# Fitting a minibinder to ribonuclease VapC

How can a binder cover greasy side chains when charged groups lie right beside them? That was the problem at this site on ribonuclease VapC from the TACK group, where aromatic and aliphatic residues sat among arginines, carboxylates and exposed backbone. Every structure and binding effect described here was computed, and none was measured.

The target sequence: MRVIDSSALVKYFSRESGWEEVERIMLEGVVTLDLAVKELANALRKKVSENEMSFEIAARIIRDVVEGKPFPVEPQEPYLAEAFEMALRNDMTVYDALFVAMAKRKGLELVTCDEKQAKAARREGVKAVLLG

The starting minibinder, 84 residues long: SALLAEMRRLVERIQELKAERRRKQALFDAGDEEAEPEIEEIQVEIDVLLIRLYMFMAQYKAMQGGPSPDVDALLARLKRILRQ

Here is the predicted structure of the unmutated complex.
Amino acid sequence: MRVIDSSALVKYFSRESGWEEVERIMLEGVVTLDLAVKELANALRKKVSENEMSFEIAARIIRDVVEGKPFPVEPQEPYLAEAFEMALRNDMTVYDALFVAMAKRKGLELVTCDEKQAKAARREGVKAVLLG
Amino acid sequence: SALLAEMRRLVERIQELKAERRRKQALFDAGDEEAEPEIEEIQVEIDVLLIRLYMFMAQYKAMQGGPSPDVDALLARLKRILRQ
Repeated sequence: MRVIDSSALVKYFSRESGWEEVERIMLEGVVTLDLAVKELANALRKKVSENEMSFEIAARIIRDVVEGKPFPVEPQEPYLAEAFEMALRNDMTVYDALFVAMAKRKGLELVTCDEKQAKAARREGVKAVLLG
Repeated sequence: SALLAEMRRLVERIQELKAERRRKQALFDAGDEEAEPEIEEIQVEIDVLLIRLYMFMAQYKAMQGGPSPDVDALLARLKRILRQ
């Protein structure tokens, strides 16, 4: 079981280079925040606007994630106070810190495609899996 | 159990989607380029159902206290379906 952030979800659903490694991780079990689903939706909206993905495919992904519930999704509120303090001491956004805070509290690894995110997680004592 | 019944329904749904995907693939191979986005939509649904199915399989094995012949049988069937 690992915490997965928005960057890794976008890589998987958009079939970006390295998406196969994200699939393997997702089949081994992941959990995330409601924020990640919102950020996925916004990333797909941008891809549609830039003609990188059809509306129909993007809409299918969002519907199937929301209705299919392929992995547990938790509200961000229980993690917000810790994430706020973590964001300050690591000079990072609260949005990014929320995933690190979740992983830290659960004693789980964080899966991310963002090198800065992985470094911040490691400074907080969270093992990070950095994907491509 | 209710979870096992749900896992069986997911395997059946994946089987239906694989059959539909094969039909659309045959149309695309025959020159119907409009089948390509339909194949992609079907694959998204298969992918999401697979992740959910694996999550349920893990939950079921935890409830049983270890390995499960029911899960093993479903996995064997699923592997056959995915190779079609």

Each step altered the working design, meaning the best variant so far. All replacements lay in the binder's second helix, which faced the target.

## 1. Asp47Glu

Binder Asp47 rested against target Tyr12 and formed a salt bridge with Arg15, close to the like charge of Glu23. Lengthening it to glutamate was strongly disfavored by the calculation. Both charge interactions persisted, but the Tyr12 contact disappeared. The extra methylene probably fitted poorly among these neighbors.

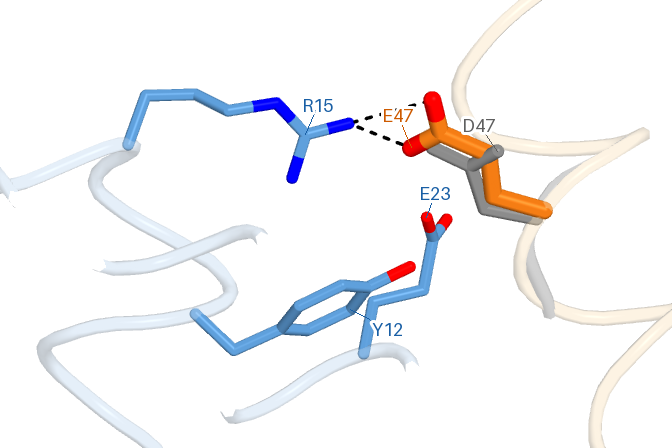
Asp47Glu, with the old side chain in gray, the new one in orange, and target Tyr12, Arg15 and Glu23 in blue. These views use one predicted model apiece and draw its polar contacts as dashes; the description keeps to bonds found in a majority of the models.

## 2. Arg52Val

Valine replaced binder Arg52, which lay against target Gly68 and hydrogen-bonded to its backbone. The variant ranked far lower. It could not be placed reliably on the target, but a short, nonpolar side chain presumably had no way to supply that bond.

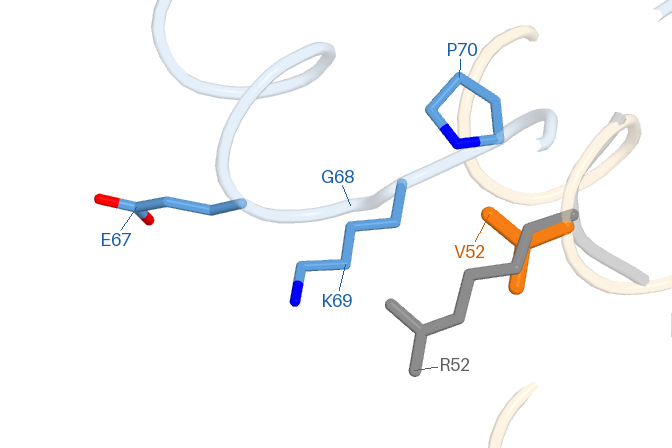
Arg52Val, overlaid on the earlier pose near target Gly68 and Pro70.

## 3. Arg52Lys

The same arginine, with its bond to target Gly68, next became lysine. This was predicted to stabilize the complex greatly, and Lys52 entered the working design. It preserved the bond and also touched target Pro70, while binder Leu50 gained contact with target Leu27, and binder Met55 with Pro70. A slimmer donor may have let the helix settle more snugly.

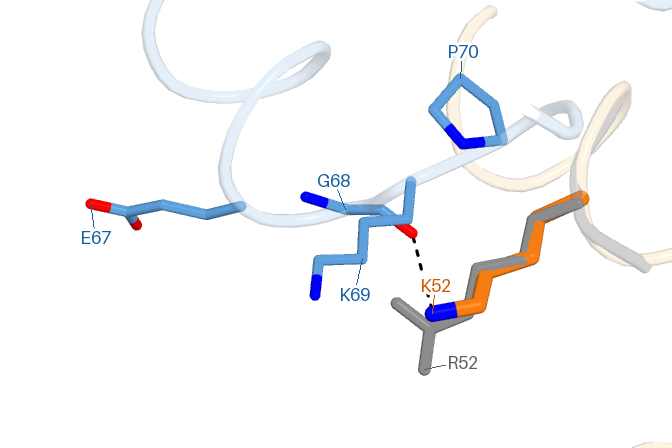
Arg52Lys beside target Gly68, Lys69 and Pro70.

## 4. Val48Arg

Binder Val48, nestled among target Phe13, Asp64 and Pro70, was exchanged for arginine. The calculation disfavored this heavily and gave no dependable binding arrangement. The space was probably too tight and too nonpolar for a long, charged side chain.

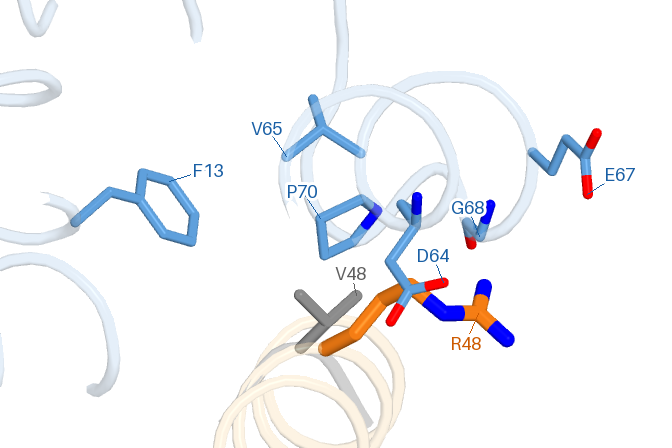
Val48Arg, superimposed on the earlier pose among target Phe13, Asp64 and Pro70.

## 5. Glu45Gln

Glutamine took the place of binder Glu45, which touched target Arg60 and formed a salt bridge with it. The ranking hardly moved, so glutamate stayed. Gln45 still leaned on Arg60 without the bridge, suggesting that this charge pair contributed little overall.

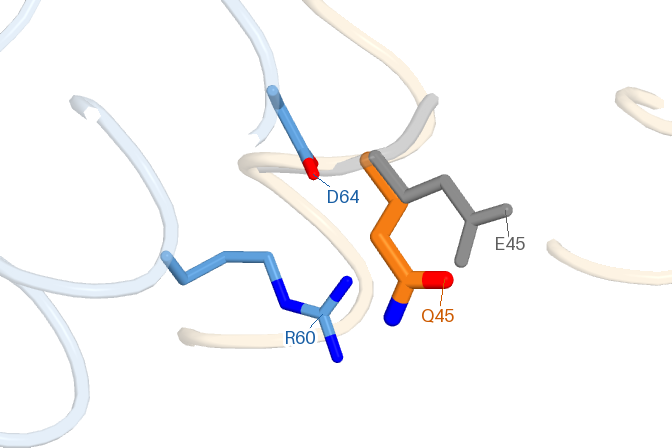
Glu45Gln with target Arg60 and Asp64.

## 6. Asp47Glu

With Lys52 now present, binder Asp47, next to target Tyr12, Arg15 and Glu23, was changed to glutamate. A large destabilization was predicted. The Arg15 bridge and nearby Glu23 remained, but the Tyr12 contact went, and binder Leu50 lost target Leu27. The added length may have nudged the helix out of position.

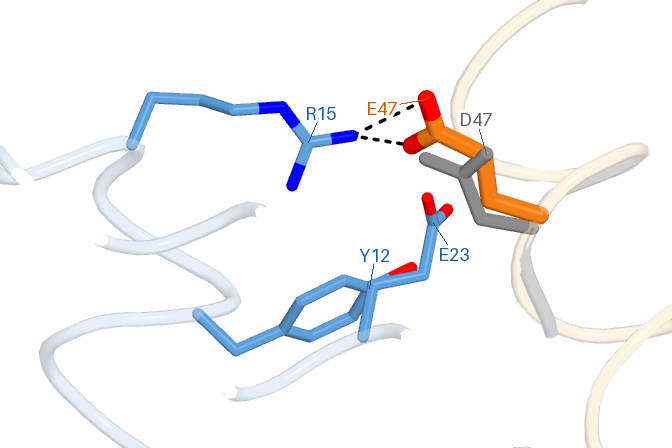
Asp47Glu among target Tyr12, Arg15 and Glu23.

## 7. Leu50Lys

Binder Leu50, lying against target Leu27, became lysine. The calculation showed no real preference, and leucine was retained. Lys50 also reached Leu27, perhaps because its hydrocarbon stem could stand in for leucine.

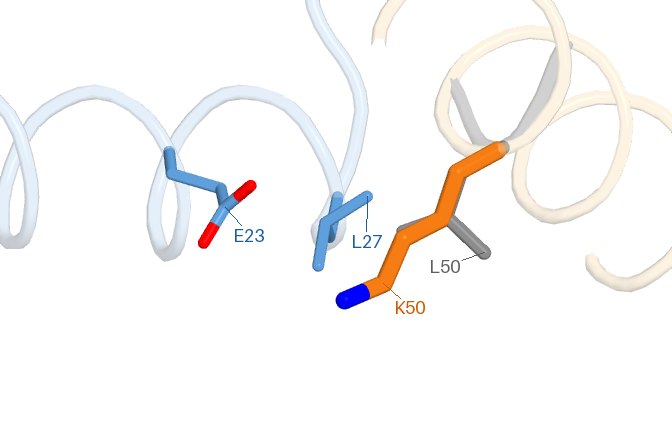
Leu50Lys near target Glu23 and Leu27.

## 8. Glu45Asp

This step shortened binder Glu45, a partner of target Arg60, to aspartate. It ranked about level with the working design and was not adopted. Asp45 kept the salt bridge while sitting near the negative charge of target Asp64, apparently at little net cost.

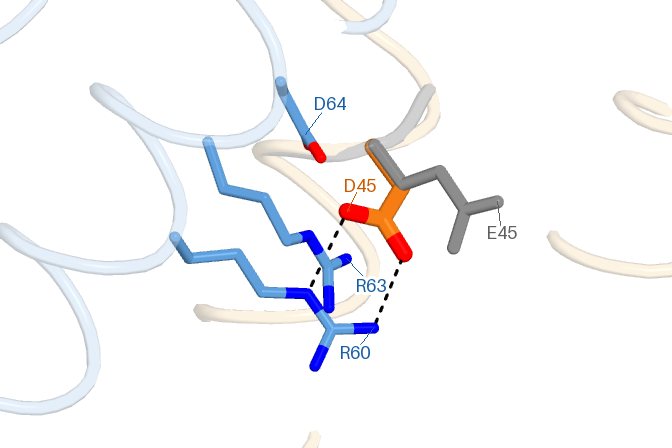
Glu45Asp with target Arg60, Arg63 and Asp64.

## 9. Ala58Arg

Arginine replaced binder Ala58, which had no consistent contact with the target. The replacement was favored by the calculation and carried forward. Arg58 hydrogen-bonded to the backbone of target Leu27 and lay against Glu28. Its length likely extended the interface to groups beyond alanine's reach.

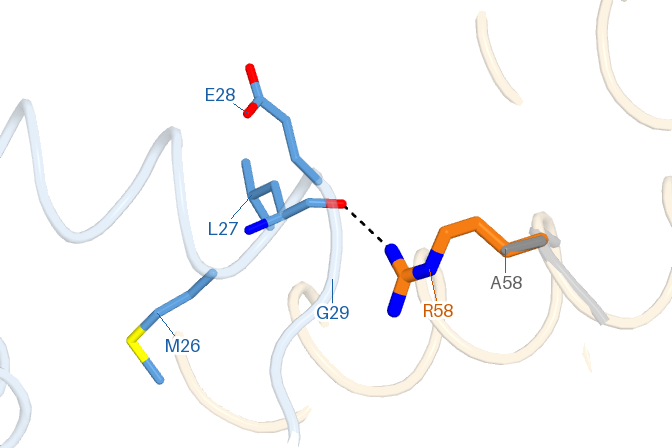
Ala58Arg alongside target Leu27, Glu28 and Gly29.

## 10. Ile51Val, Lys52Thr and Tyr54Val

Binder Ile51 and Tyr54 became valines, and Lys52 became threonine. On the target, the isoleucine had touched Tyr12, Met26 and Pro70, the lysine Gly68 and Pro70, and the tyrosine Leu27. The combination ranked much lower, with no trustworthy pose. Shrinking all three plausibly sacrificed packing and the backbone bond, although their separate effects were unresolved.

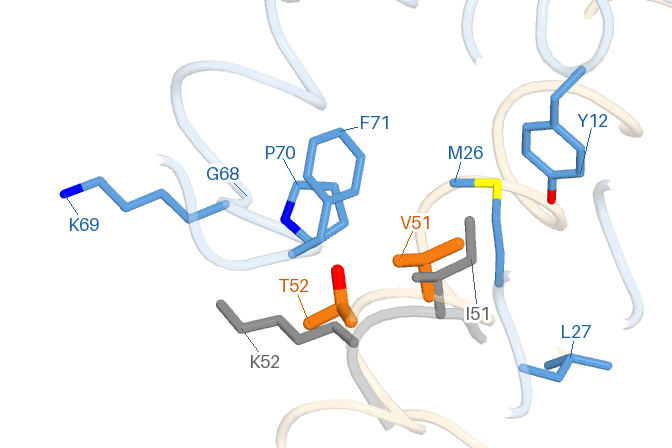
Ile51Val and Lys52Thr with target Tyr12, Met26, Gly68 and Pro70.

## 11. Glu40Asn

Binder Glu40, which rested on target Ile57, was replaced by asparagine. Predicted stability was essentially unchanged, and the working design stood. Asn40 touched the same residue, so the contact seemed not to need a negative charge.

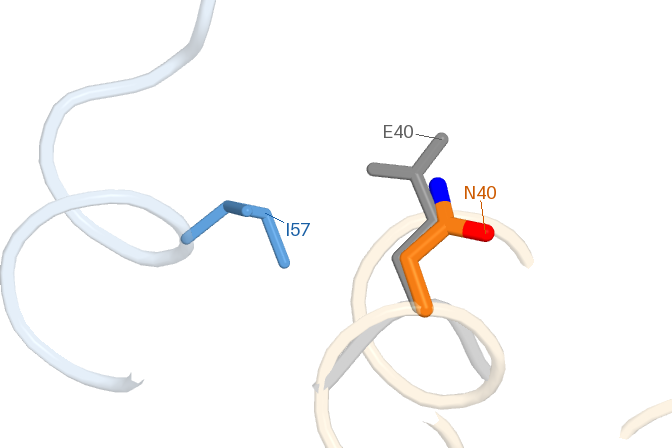
Glu40Asn beside target Ile57.

## 12. Glu41His, Glu45Asp and Tyr54Ile

Histidine, aspartate and isoleucine replaced binder Glu41, Glu45 and Tyr54, respectively. Both glutamates had paired with target Arg60, the first also touching Ile57, while the tyrosine had covered target Leu27. Together, the replacements were predicted to destabilize the complex severely.

His41 touched Ile57 and Arg60 without a salt bridge, Asp45 kept its bridge near target Asp64, and Ile54 still met Leu27. Binder Arg58 shifted its backbone bond from target Leu27 to Glu28 and touched Gly29. Since Glu45Asp alone had been tolerated, suspicion fell on the other replacements or on the combination.

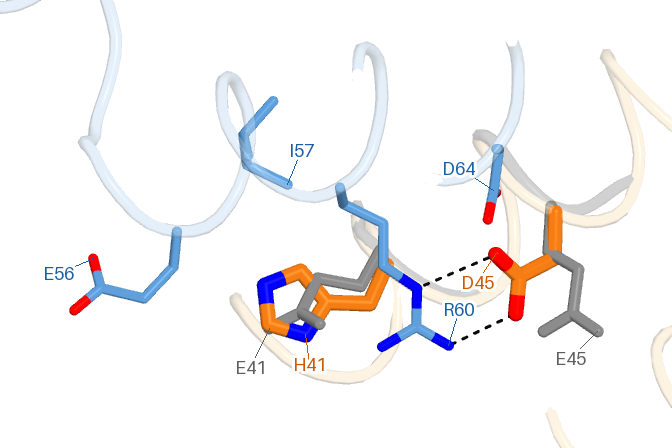
Glu41His and Glu45Asp near target Ile57, Arg60 and Asp64.

## 13. Lys52Tyr

Binder Lys52, bonded to the backbone of target Gly68 and touching Pro70, became tyrosine. This variant ranked far below the working design, and its placement was uncertain. Tyrosine could also donate a hydrogen bond, but its rigid ring probably could not follow the path of lysine or arginine.

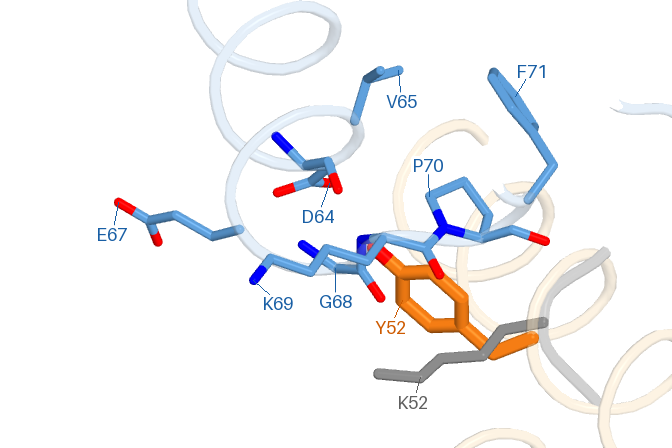
Lys52Tyr, overlaid on the earlier pose near target Gly68, Pro70 and Phe71.

## 14. Met55Arg

Arginine was substituted for binder Met55, which spanned target Pro70, Phe71 and Pro72. It was neither favored nor disfavored appreciably, so methionine remained. Arg55 kept the Phe71 and Pro72 contacts, lost Pro70 and hydrogen-bonded to the backbone of target Lys69. Gain and loss may have canceled.

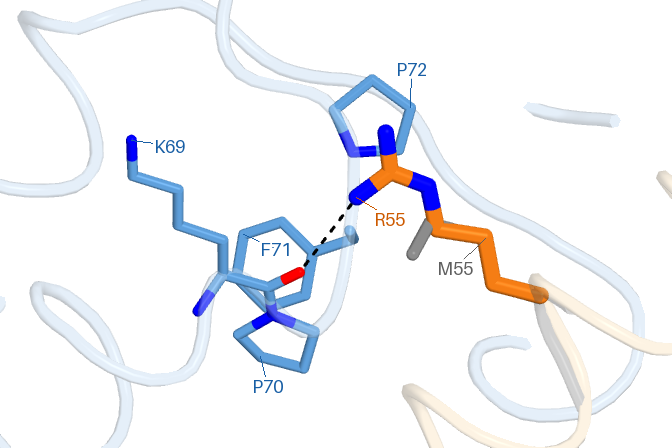
Met55Arg along target Lys69, Pro70, Phe71 and Pro72.

## 15. Glu40Asn, Glu41Leu and Leu50Met

Binder Glu40 became asparagine, Glu41 leucine and Leu50 methionine. Both glutamates had touched target Ile57, the second also bridging to Arg60, and Leu50 had met target Leu27. The set ranked about the same and was not kept.

Asn40 and Met50 only grazed their partners, whereas Leu41 lay against target Glu56, Ile57 and Arg60, and binder Val44 gained contact with Ile57. New packing possibly offset the missing salt bridge.

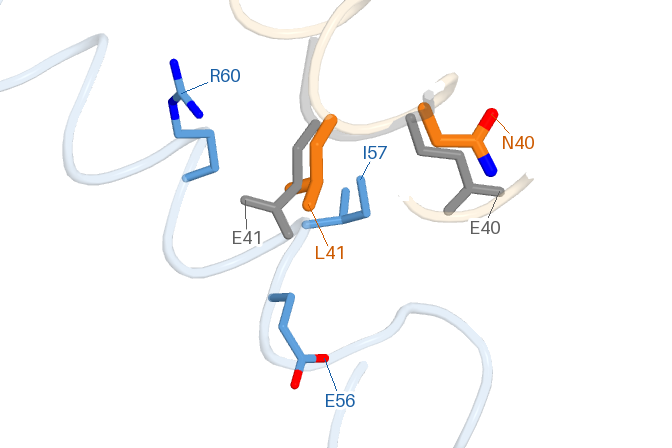
Glu41Leu and Glu40Asn with target Glu56, Ile57 and Arg60.

## 16. Glu40Lys

Lysine reversed the charge of binder Glu40, beside target Ile57. The calculation was largely indifferent, leaving glutamate in place. Lys40 maintained the contact, further suggesting that charge mattered little here.

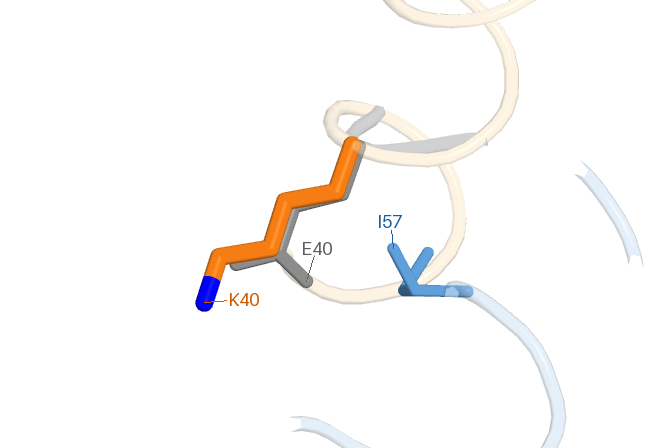
Glu40Lys next to target Ile57.

## 17. Pro37Thr, Glu45Gln and Leu50Val

Binder Pro37, which just brushed target Ile57, became threonine. Alongside it, binder Glu45, paired with target Arg60, became glutamine, and binder Leu50, against target Leu27, became valine. The trio ranked higher and joined the working design.

Thr37 met target Glu56, Gln45 rested on Arg60, and Val50 scarcely reached Leu27. Removing a proline may have eased the helix, but no variant isolated that change. Binder Asp47 also lost contact with target Tyr12, so that loss alone seemed insufficient to explain the Asp47Glu results.

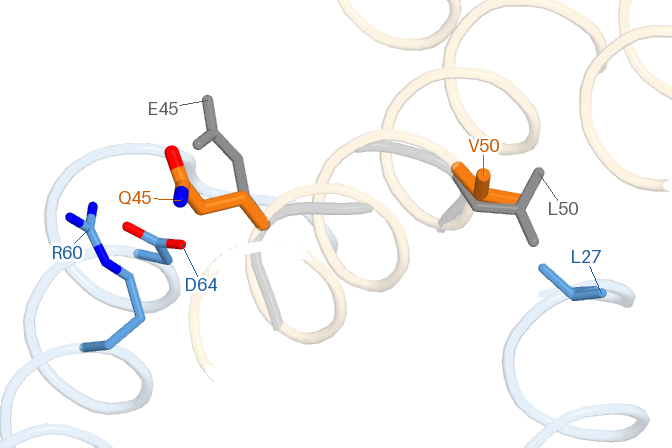
Glu45Gln and Leu50Val with target Leu27, Arg60 and Asp64.

## What the predictions favored

The best design carried Pro37Thr, Glu45Gln, Leu50Val, Arg52Lys and Ala58Arg. It ranked far higher than the start, with a confidently predicted interface.

Its sequence: SALLAEMRRLVERIQELKAERRRKQALFDAGDEEAETEIEEIQVQIDVLVIKLYMFMRQYKAMQGGPSPDVDALLARLKRILRQ

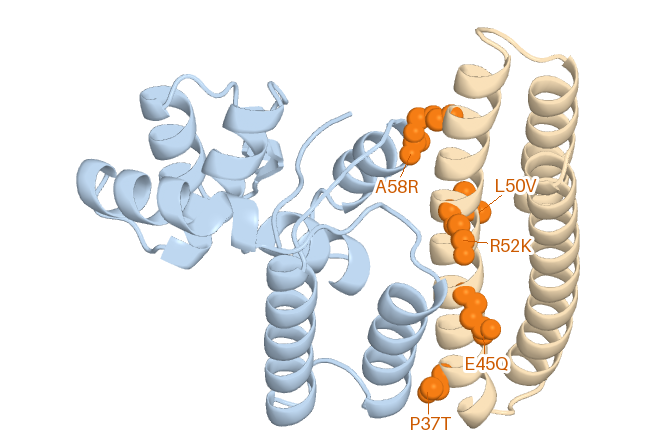
The final complex, with the target in pale blue, the binder in pale orange, and side chains that differ from the start as orange spheres.

The predictions favored a helix with a nonpolar center: binder Val48 and Ile51 against target Tyr12, Phe13, Met26 and Pro70, flanked by binder Val44, Tyr54 and Met55. Of these, Val44 was never varied, and Ile51 and Tyr54 changed only in combinations. Around that center, the calculation preferred long, flexible donors reaching the target's backbone, with binder Lys52 at target Gly68 and binder Arg58 at target Leu27. Facing target Arg15, it preferred the shorter acid, binder Asp47.

Binder positions 40, 45, 50 and 55 tolerated changes of charge. Position 41 retained glutamate opposite target Arg60, although leucine was accommodated in one combination. The changes to avoid, by these predictions, were lengthening the acid at binder position 47, putting a bulky charge at 48, placing a short branched or aromatic side chain at 52, and trimming 51, 52 and 54 together.